# Reshaping a nanobody against ribosomal protein uS10

The starting design is a 113-residue nanobody modelled against the small ribosomal subunit protein uS10 from unclassified Halobacteriales.

Target sequence: MTSVTKLTLSSGDRGTLDAVVSDIVSVVERKGADLRGPHTDPPTEYRVPRSKTLTGGGGRFSPWSYTVYTREMEIVGHEDAARVAATYEFPPKVHVEVELDRIHTAGSRNR

Starting nanobody: QVQLQESGGGLVQAGGSLRLSCAASGNTFGIIIMGWYRQAPGKEREFVAAIAYDGSTKYADSVKGRFTISRDNAKNTVYLQMNSLKPEDTAVYYCASIVDNYWGQGTQVTVSS

Residues are numbered sequentially along each chain, not by an antibody scheme. The binder's CDR1 and CDR2 cover the target's W64, Y66 and the stretch from K93 to E97, while CDR1 and CDR3 both meet target Y46. In the framework, binder Y37 and F47 hydrogen-bond to the backbone of target P49 and R50, respectively.

All structures and binding changes here are computed, not measured. Each design is built on and compared with the baseline, the best design so far. Mutations always refer to the binder.

## Design 1: I33E, A50S and S56Y

I33 in CDR1 rests against target Y46, W64 and Y66. In CDR2, A50 meets target V48 and W64, and S56 grazes W64 and Y66. As far as binding the target goes, the trio is predicted to be detrimental. No reliable pose emerges. Placing polar groups on this hydrophobic patch may be costly.

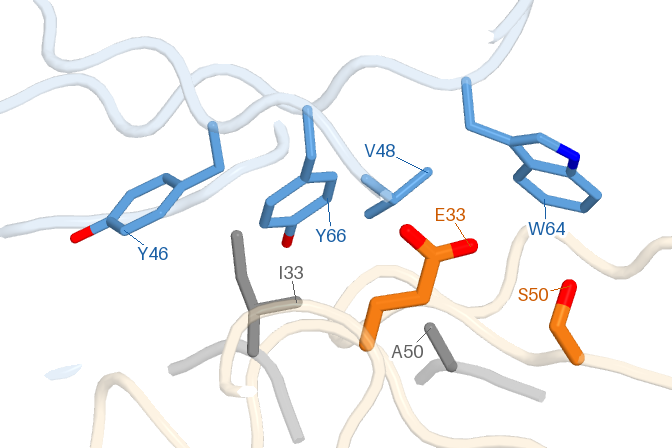
I33E and A50S beside target Y46, V48, W64 and Y66, with old side chains gray, new ones orange and target residues blue. In every panel, a dashed line is a polar contact in that particular model; a bond that most other predictions lack is treated as absent in the text.

## Design 2: I33L and Y53K

I33 touches the three target aromatics, and Y53 in CDR2 lies against target V94 and H95. According to the structural model, the pair decreases binding. The complex cannot be placed with confidence, so neither mutation can be judged separately.

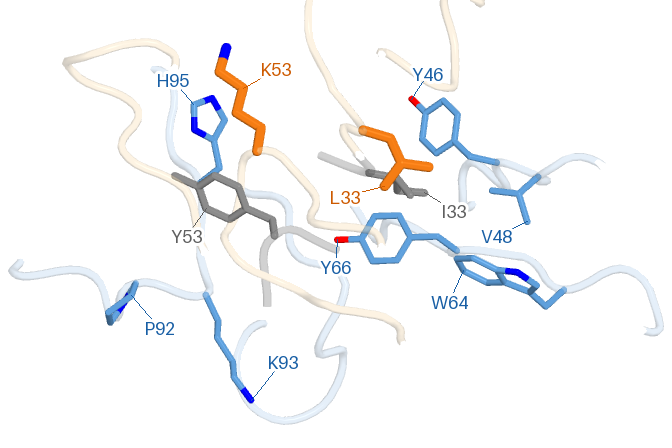
I33L and Y53K with target Y46, W64, Y66, K93 and H95.

## Design 3: F29E, I32L and Y53T

In CDR1, F29 contacts target H95 and E97, and I32 brushes target V68. Y53 covers target V94 and H95. In this binder, the combination is expected to reduce binding. The pose is uncertain, perhaps because two rings are lost and a negative charge arrives near target E97.

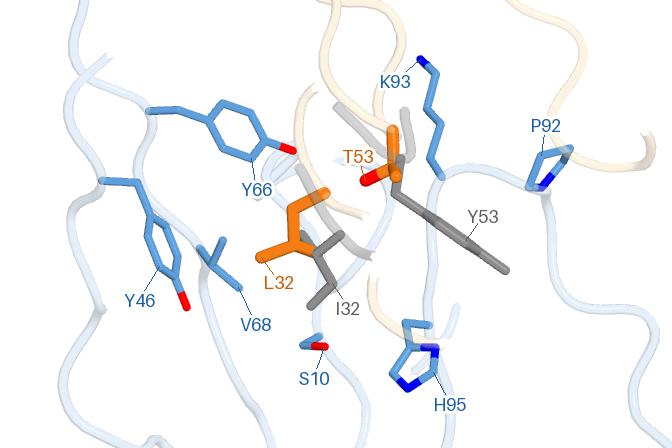
Y53T and I32L with target Y66, V68, K93 and H95.

## Design 4: F29Y

This mutation adds a hydroxyl to the ring that sits against target H95 and E97. For target binding, F29Y is predicted to be roughly neutral. The tyrosine hydrogen-bonds to target Y46 instead, apparently an even trade, and F29 is retained.

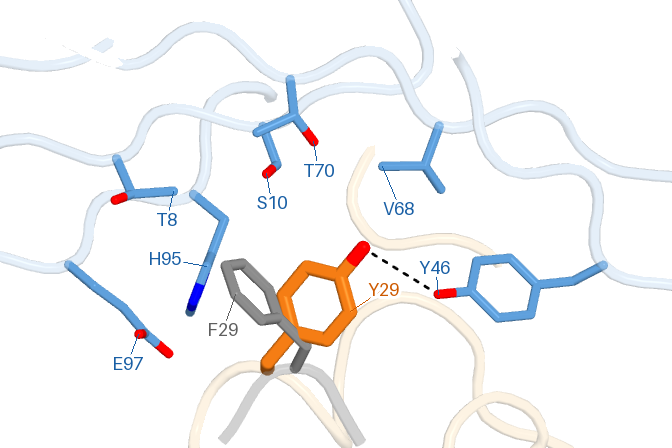
F29Y with target Y46, V68, H95 and E97.

## Design 5: I33S

Here only I33, nestled among target Y46, W64 and Y66, changes. According to the structural model, I33S decreases binding. No dependable pose is found. A small polar serine probably cannot cover the rings as a larger hydrocarbon side chain does.

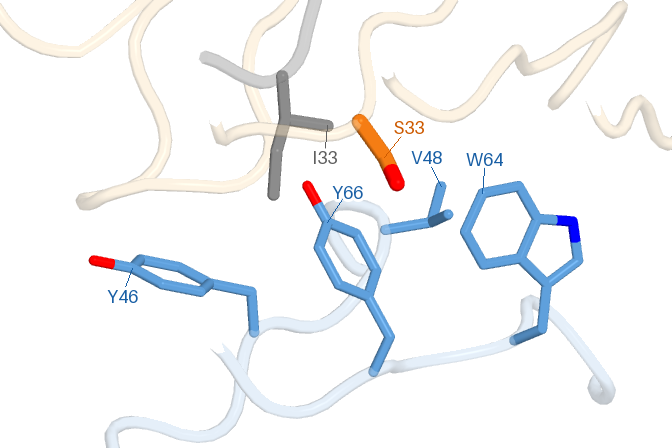
I33S with target Y46, V48, W64 and Y66.

## Design 6: I32V, I33V and I98W

I32 skims target V68, I33 meets the aromatic cluster, and I98 in CDR3 contacts target V48. In this binder, the three are predicted to reduce binding. The pose is unresolved and the cause unclear, but keeping these positions hydrophobic is evidently not enough.

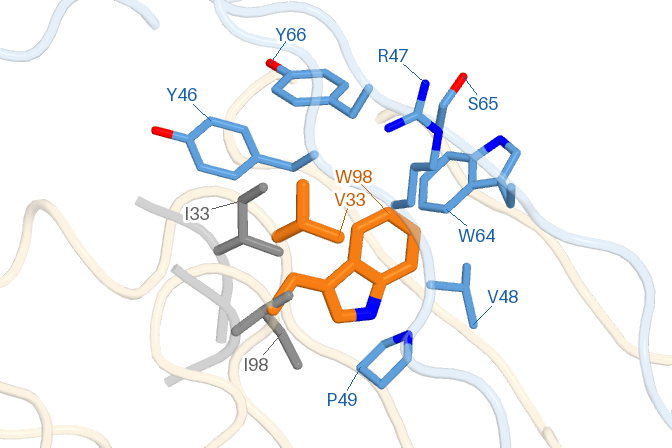
I98W and I33V with target Y46, V48, W64 and Y66.

## Design 7: S56K, K58D and V99I

In CDR2, S56 grazes target W64 and Y66, and K58 lies along W64. V99 in CDR3 touches target Y46. As far as binding goes, this set is predicted to be beneficial, and all three mutations enter the baseline.

D58 keeps the W64 contact and forms a salt bridge with target R50, whose positive charge should suit aspartate better than lysine. Binder Y59 adds a backbone hydrogen bond to the same arginine. K56 leans on target Y66, and I99 stays on Y46. The charge reversal is a plausible contributor, though it is not tested alone.

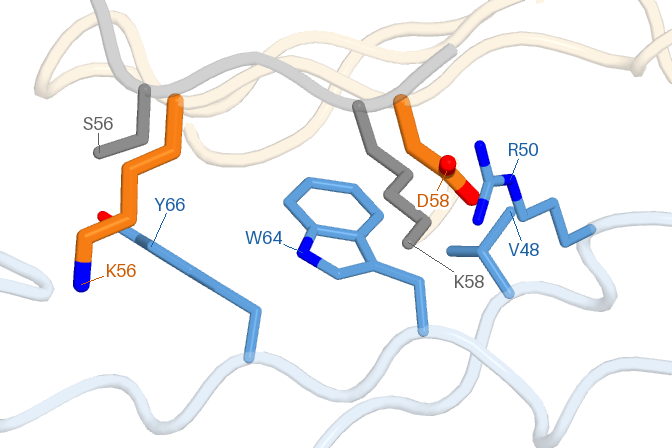
K58D and S56K with target V48, R50, W64 and Y66.

## Design 8: I33L, D58K and I99P

In the new baseline, I33 touches target Y46 and Y66, D58 pairs with target R50, and I99 meets Y46. According to the structural model, these mutations decrease binding. No trustworthy pose results. Lysine cannot keep the salt bridge, and proline may distort CDR3.

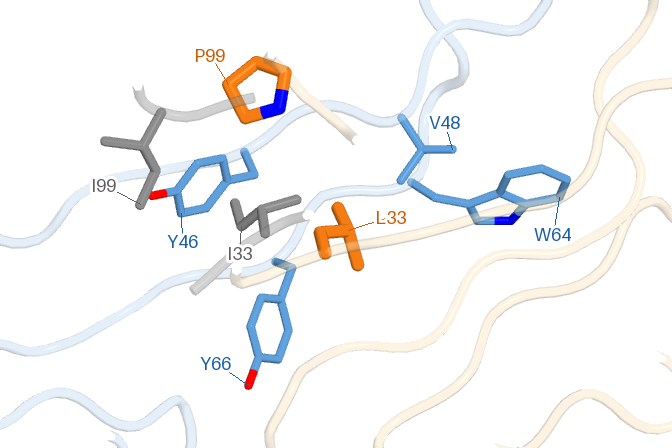
I33L and I99P with target Y46, V48, W64 and Y66.

## Design 9: I33L

I33, against target Y46 and Y66, becomes its isomer leucine. In this binder, I33L is predicted to boost binding, and it joins the baseline.

L33 reaches target W64 as well, and binder N27 gains hydrogen bonds to target H95 and the backbone of V96. Leucine branches farther from the backbone, which may seat CDR1 better. The losses in designs 2 and 8 therefore probably reflect the accompanying mutations.

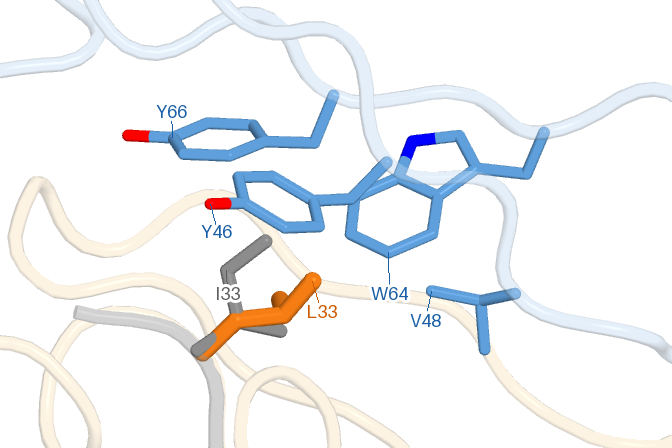
I33L with target Y46, V48, W64 and Y66.

## Design 10: I31T, K56T and D58K

I31 in CDR1 contacts target H95, K56 rests on target Y66, and D58 pairs with target R50. For binding, the combination is computed to be detrimental.

T31 has no steady partner, T56 only brushes the target, and K58 loses the salt bridge. The N27 hydrogen bonds and a contact between binder F29 and target Y46 also disappear. New bonds from binder T28 to target H95 and binder R45 to target K52 apparently cannot compensate.

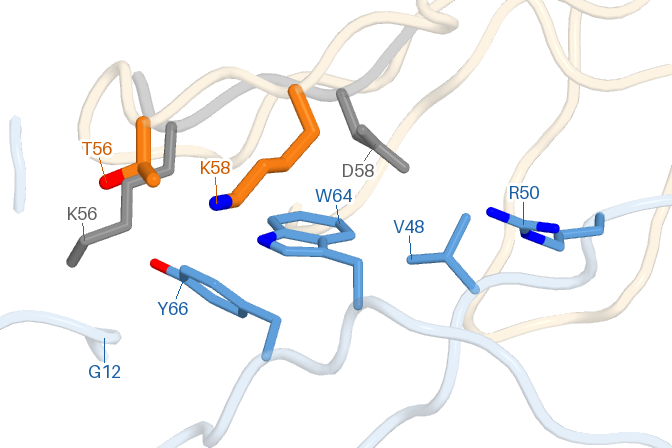
D58K and K56T with target R50, W64 and Y66.

## Design 11: L33I, D54S and I99H

L33 spans the aromatic cluster, and I99 touches target Y46. D54 in CDR2 hydrogen-bonds to target Y66 and lies against K93. According to the structural model, the trio greatly decreases binding.

I33 still reaches the cluster and H99 still meets Y46, but S54 loses the hydrogen bond and the K93 contact. Binder N27 and T28 also release their hydrogen bonds. These polar losses may outweigh the contacts gained nearby.

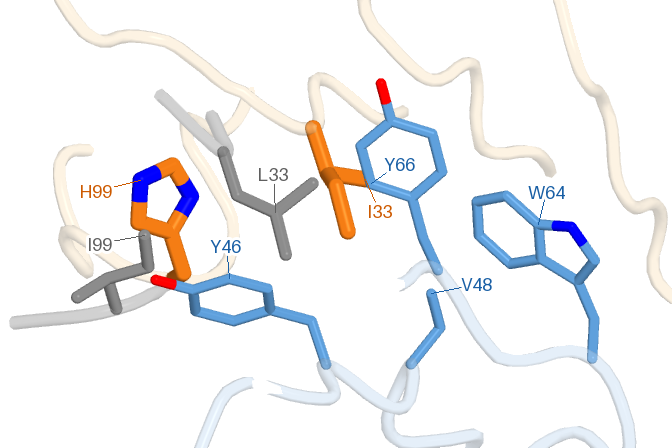
L33I and I99H with target Y46, V48, W64 and Y66.

## Design 12: L33F and K56R

L33 sits among target Y46, W64 and Y66, and K56 adjoins Y66. In this binder, the pair is predicted to reduce binding sharply.

R56 keeps its partner, but F33 trades target W64 for V68. The N27 hydrogen bonds vanish, as does F29's contact with target Y46. The larger ring may push CDR1 out of position, although arginine could share the blame.

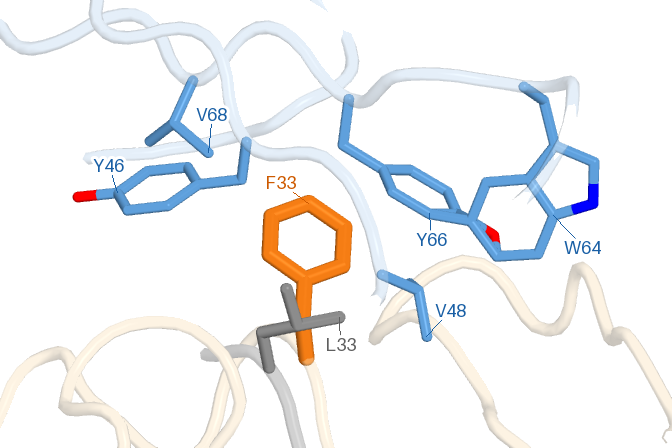
L33F with target Y46, W64, Y66 and V68.

## Design 13: T28N and D54V

The backbone of T28 in CDR1 hydrogen-bonds to target H95, while D54 engages target Y66 and K93. As far as binding goes, the pair is predicted to be highly detrimental. The model settles on no clear pose. Valine's side chain cannot hydrogen-bond to Y66, a possible cause shared with the loss of that bond in design 11.

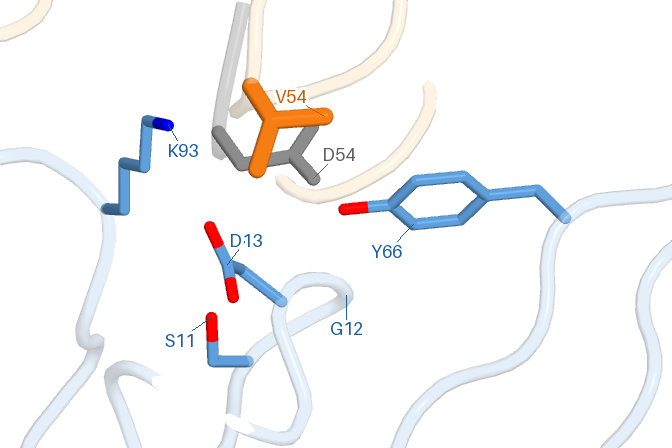
D54V with target G12, D13, Y66 and K93.

## Design 14: Y53F, K56S and D58K

Y53 covers target K93, V94 and H95, K56 contacts target Y66, and D58 pairs with target R50. According to the structural model, this set strongly decreases binding.

F53 keeps the same neighbours, but S56 hardly reaches Y66 and K58 forms no salt bridge. Binder F47 loses its packing against target R50, and N27 its bond to target V96. As in design 10, undoing K56 and D58 together seems costly.

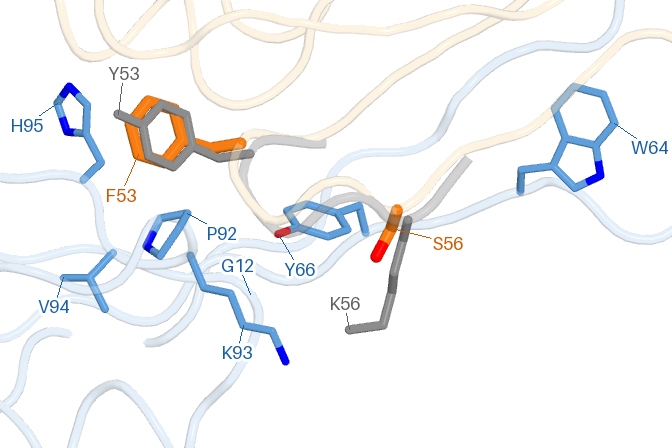
Y53F and K56S with target Y66, K93, V94 and H95.

## Design 15: I98M

I98, against target V48, becomes a flexible, unbranched methionine. In this binder, I98M is expected to reduce binding. M98 still touches V48, and new contacts appear elsewhere, including a hydrogen bond from binder D58 to target S62. The contacts do not explain the loss.

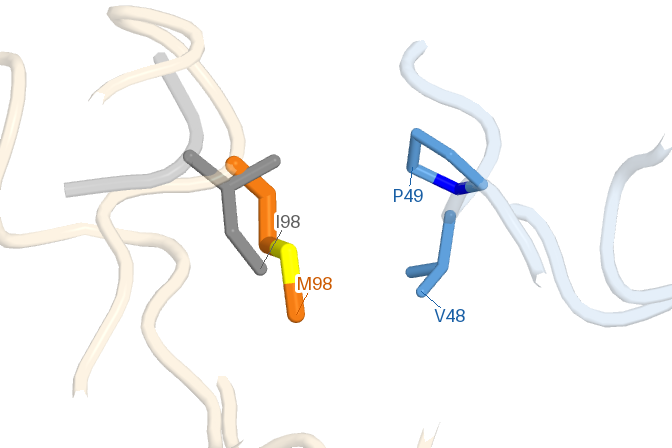
I98M with target V48 and P49.

## Design 16: K56F, I98M and I99F

K56, I98 and I99 touch target Y66, V48 and Y46, respectively. For binding, the three mutations are predicted to be very detrimental. No credible pose is obtained. I98M is already unfavorable alone, and the two added rings may crowd the target's tyrosines.

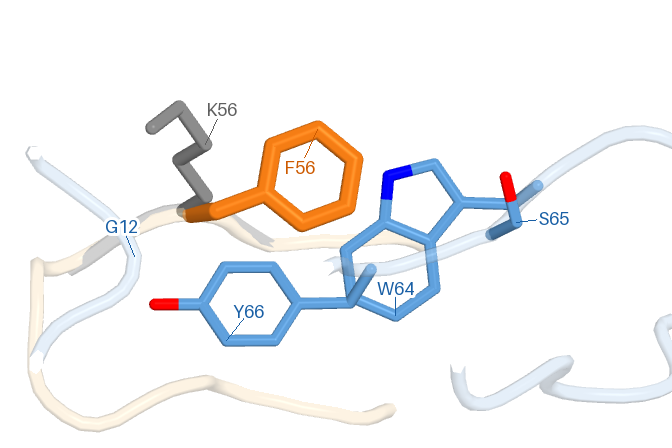
K56F, overlaid on the baseline's pose, with target G12, W64, S65 and Y66.

## Design 17: A50V and T57Y

In CDR2, A50 contacts target V48 and W64, while T57 only skims W64. According to the structural model, the pair increases binding, and both mutations enter the baseline.

V50 meets the same partners, probably filling the hydrophobic space more fully. Y57 hydrogen-bonds to target W64 through its backbone, so the ring's role is unclear. Binder D54 gains a contact with target G12 and a bond to the backbone of D13, and binder E44 reaches target K52. Neither mutation can take sole credit.

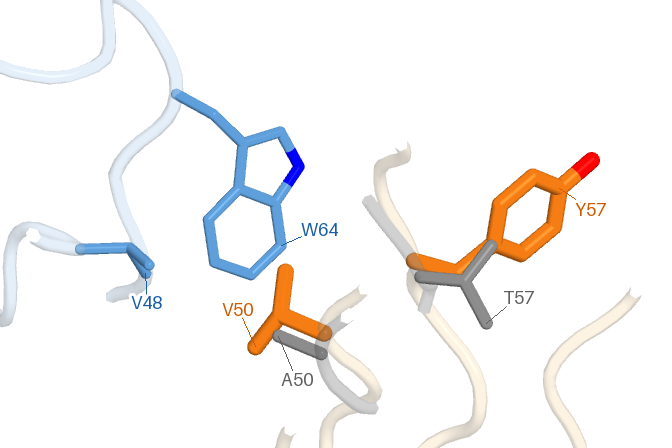
A50V and T57Y with target V48 and W64.

## Design 18: F29L and Y53W

F29 now rests on target Y46 and V68, with a backbone hydrogen bond to E97. Y53 covers target K93 through H95. In this binder, the pair is predicted to reduce binding.

W53 adds hydrogen bonds to the backbone of target P92 and V94, but L29 makes only glancing contacts. Binder T28 loses its bond to target H95, and D54 lets go of target G12 and D13. The losses appear to outweigh tryptophan's additions.

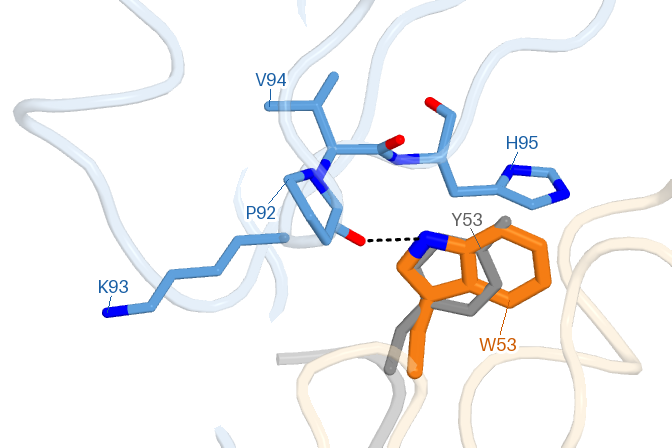
Y53W with target P92, K93, V94 and H95.

## Design 19: L33P and D58L

L33 occupies the aromatic cluster, and D58 contacts target W64 while pairing with R50. As far as binding goes, these mutations are predicted to be severely detrimental, and the baseline stands.

P33 touches the same rings and L58 keeps W64, but the salt bridge is gone. Binder N27 and T28 lose hydrogen bonds to target H95, and F29 leaves target Y46, suggesting that proline may disturb CDR1.

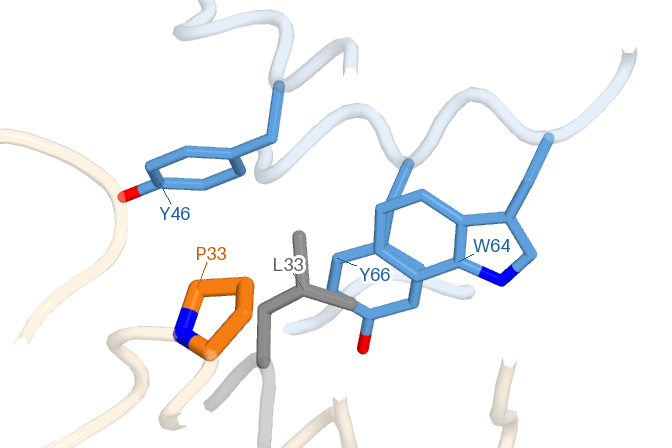
L33P with target Y46, W64 and Y66.

## What the target wants from a binder

The best design is design 17, which carries I33L, A50V, S56K, T57Y, K58D and V99I. It is predicted to bind far better than the start, with moderate confidence in the modelled interface.

Final nanobody: QVQLQESGGGLVQAGGSLRLSCAASGNTFGIILMGWYRQAPGKEREFVAVIAYDGKYDYADSVKGRFTISRDNAKNTVYLQMNSLKPEDTAVYYCASIIDNYWGQGTQVTVSS

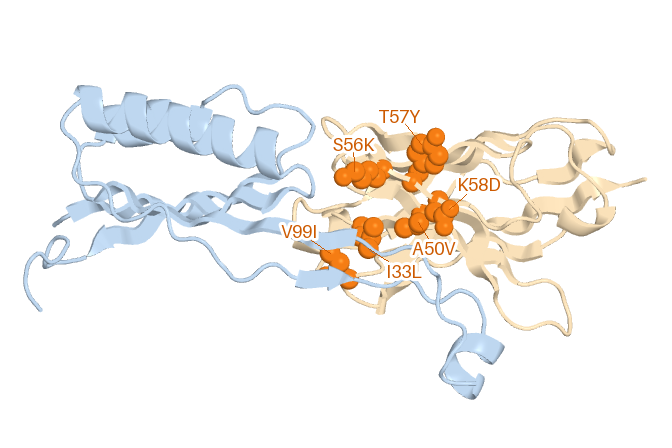
The final complex, with the target pale blue, the binder pale orange and side chains that differ from the start as orange spheres.

The predictions favor closely fitting aliphatic side chains over target Y46, V48, W64 and Y66. Binder position 33 prefers leucine to isoleucine, and 98 prefers isoleucine to methionine. Valine at 50 and isoleucine at 99 complete the patch, though each is supported only in combination.

Around that core, the favored binder has aspartate at 58 for target R50, aspartate at 54 for target Y66 and D13, lysine at 56 along target Y66, and tyrosine at 57 bonding through its backbone. It keeps aromatic rings at 29 and 53, the hydrogen bonds from N27 and T28 to target H95, and the framework bonds from Y37 and F47.

The predictions argue against a small polar residue at 33 and against combinations that remove either aspartate, introduce proline or add bulky rings to the core. Extra contacts do not guarantee stronger predicted binding, especially when CDR1's hydrogen bonds are lost in exchange.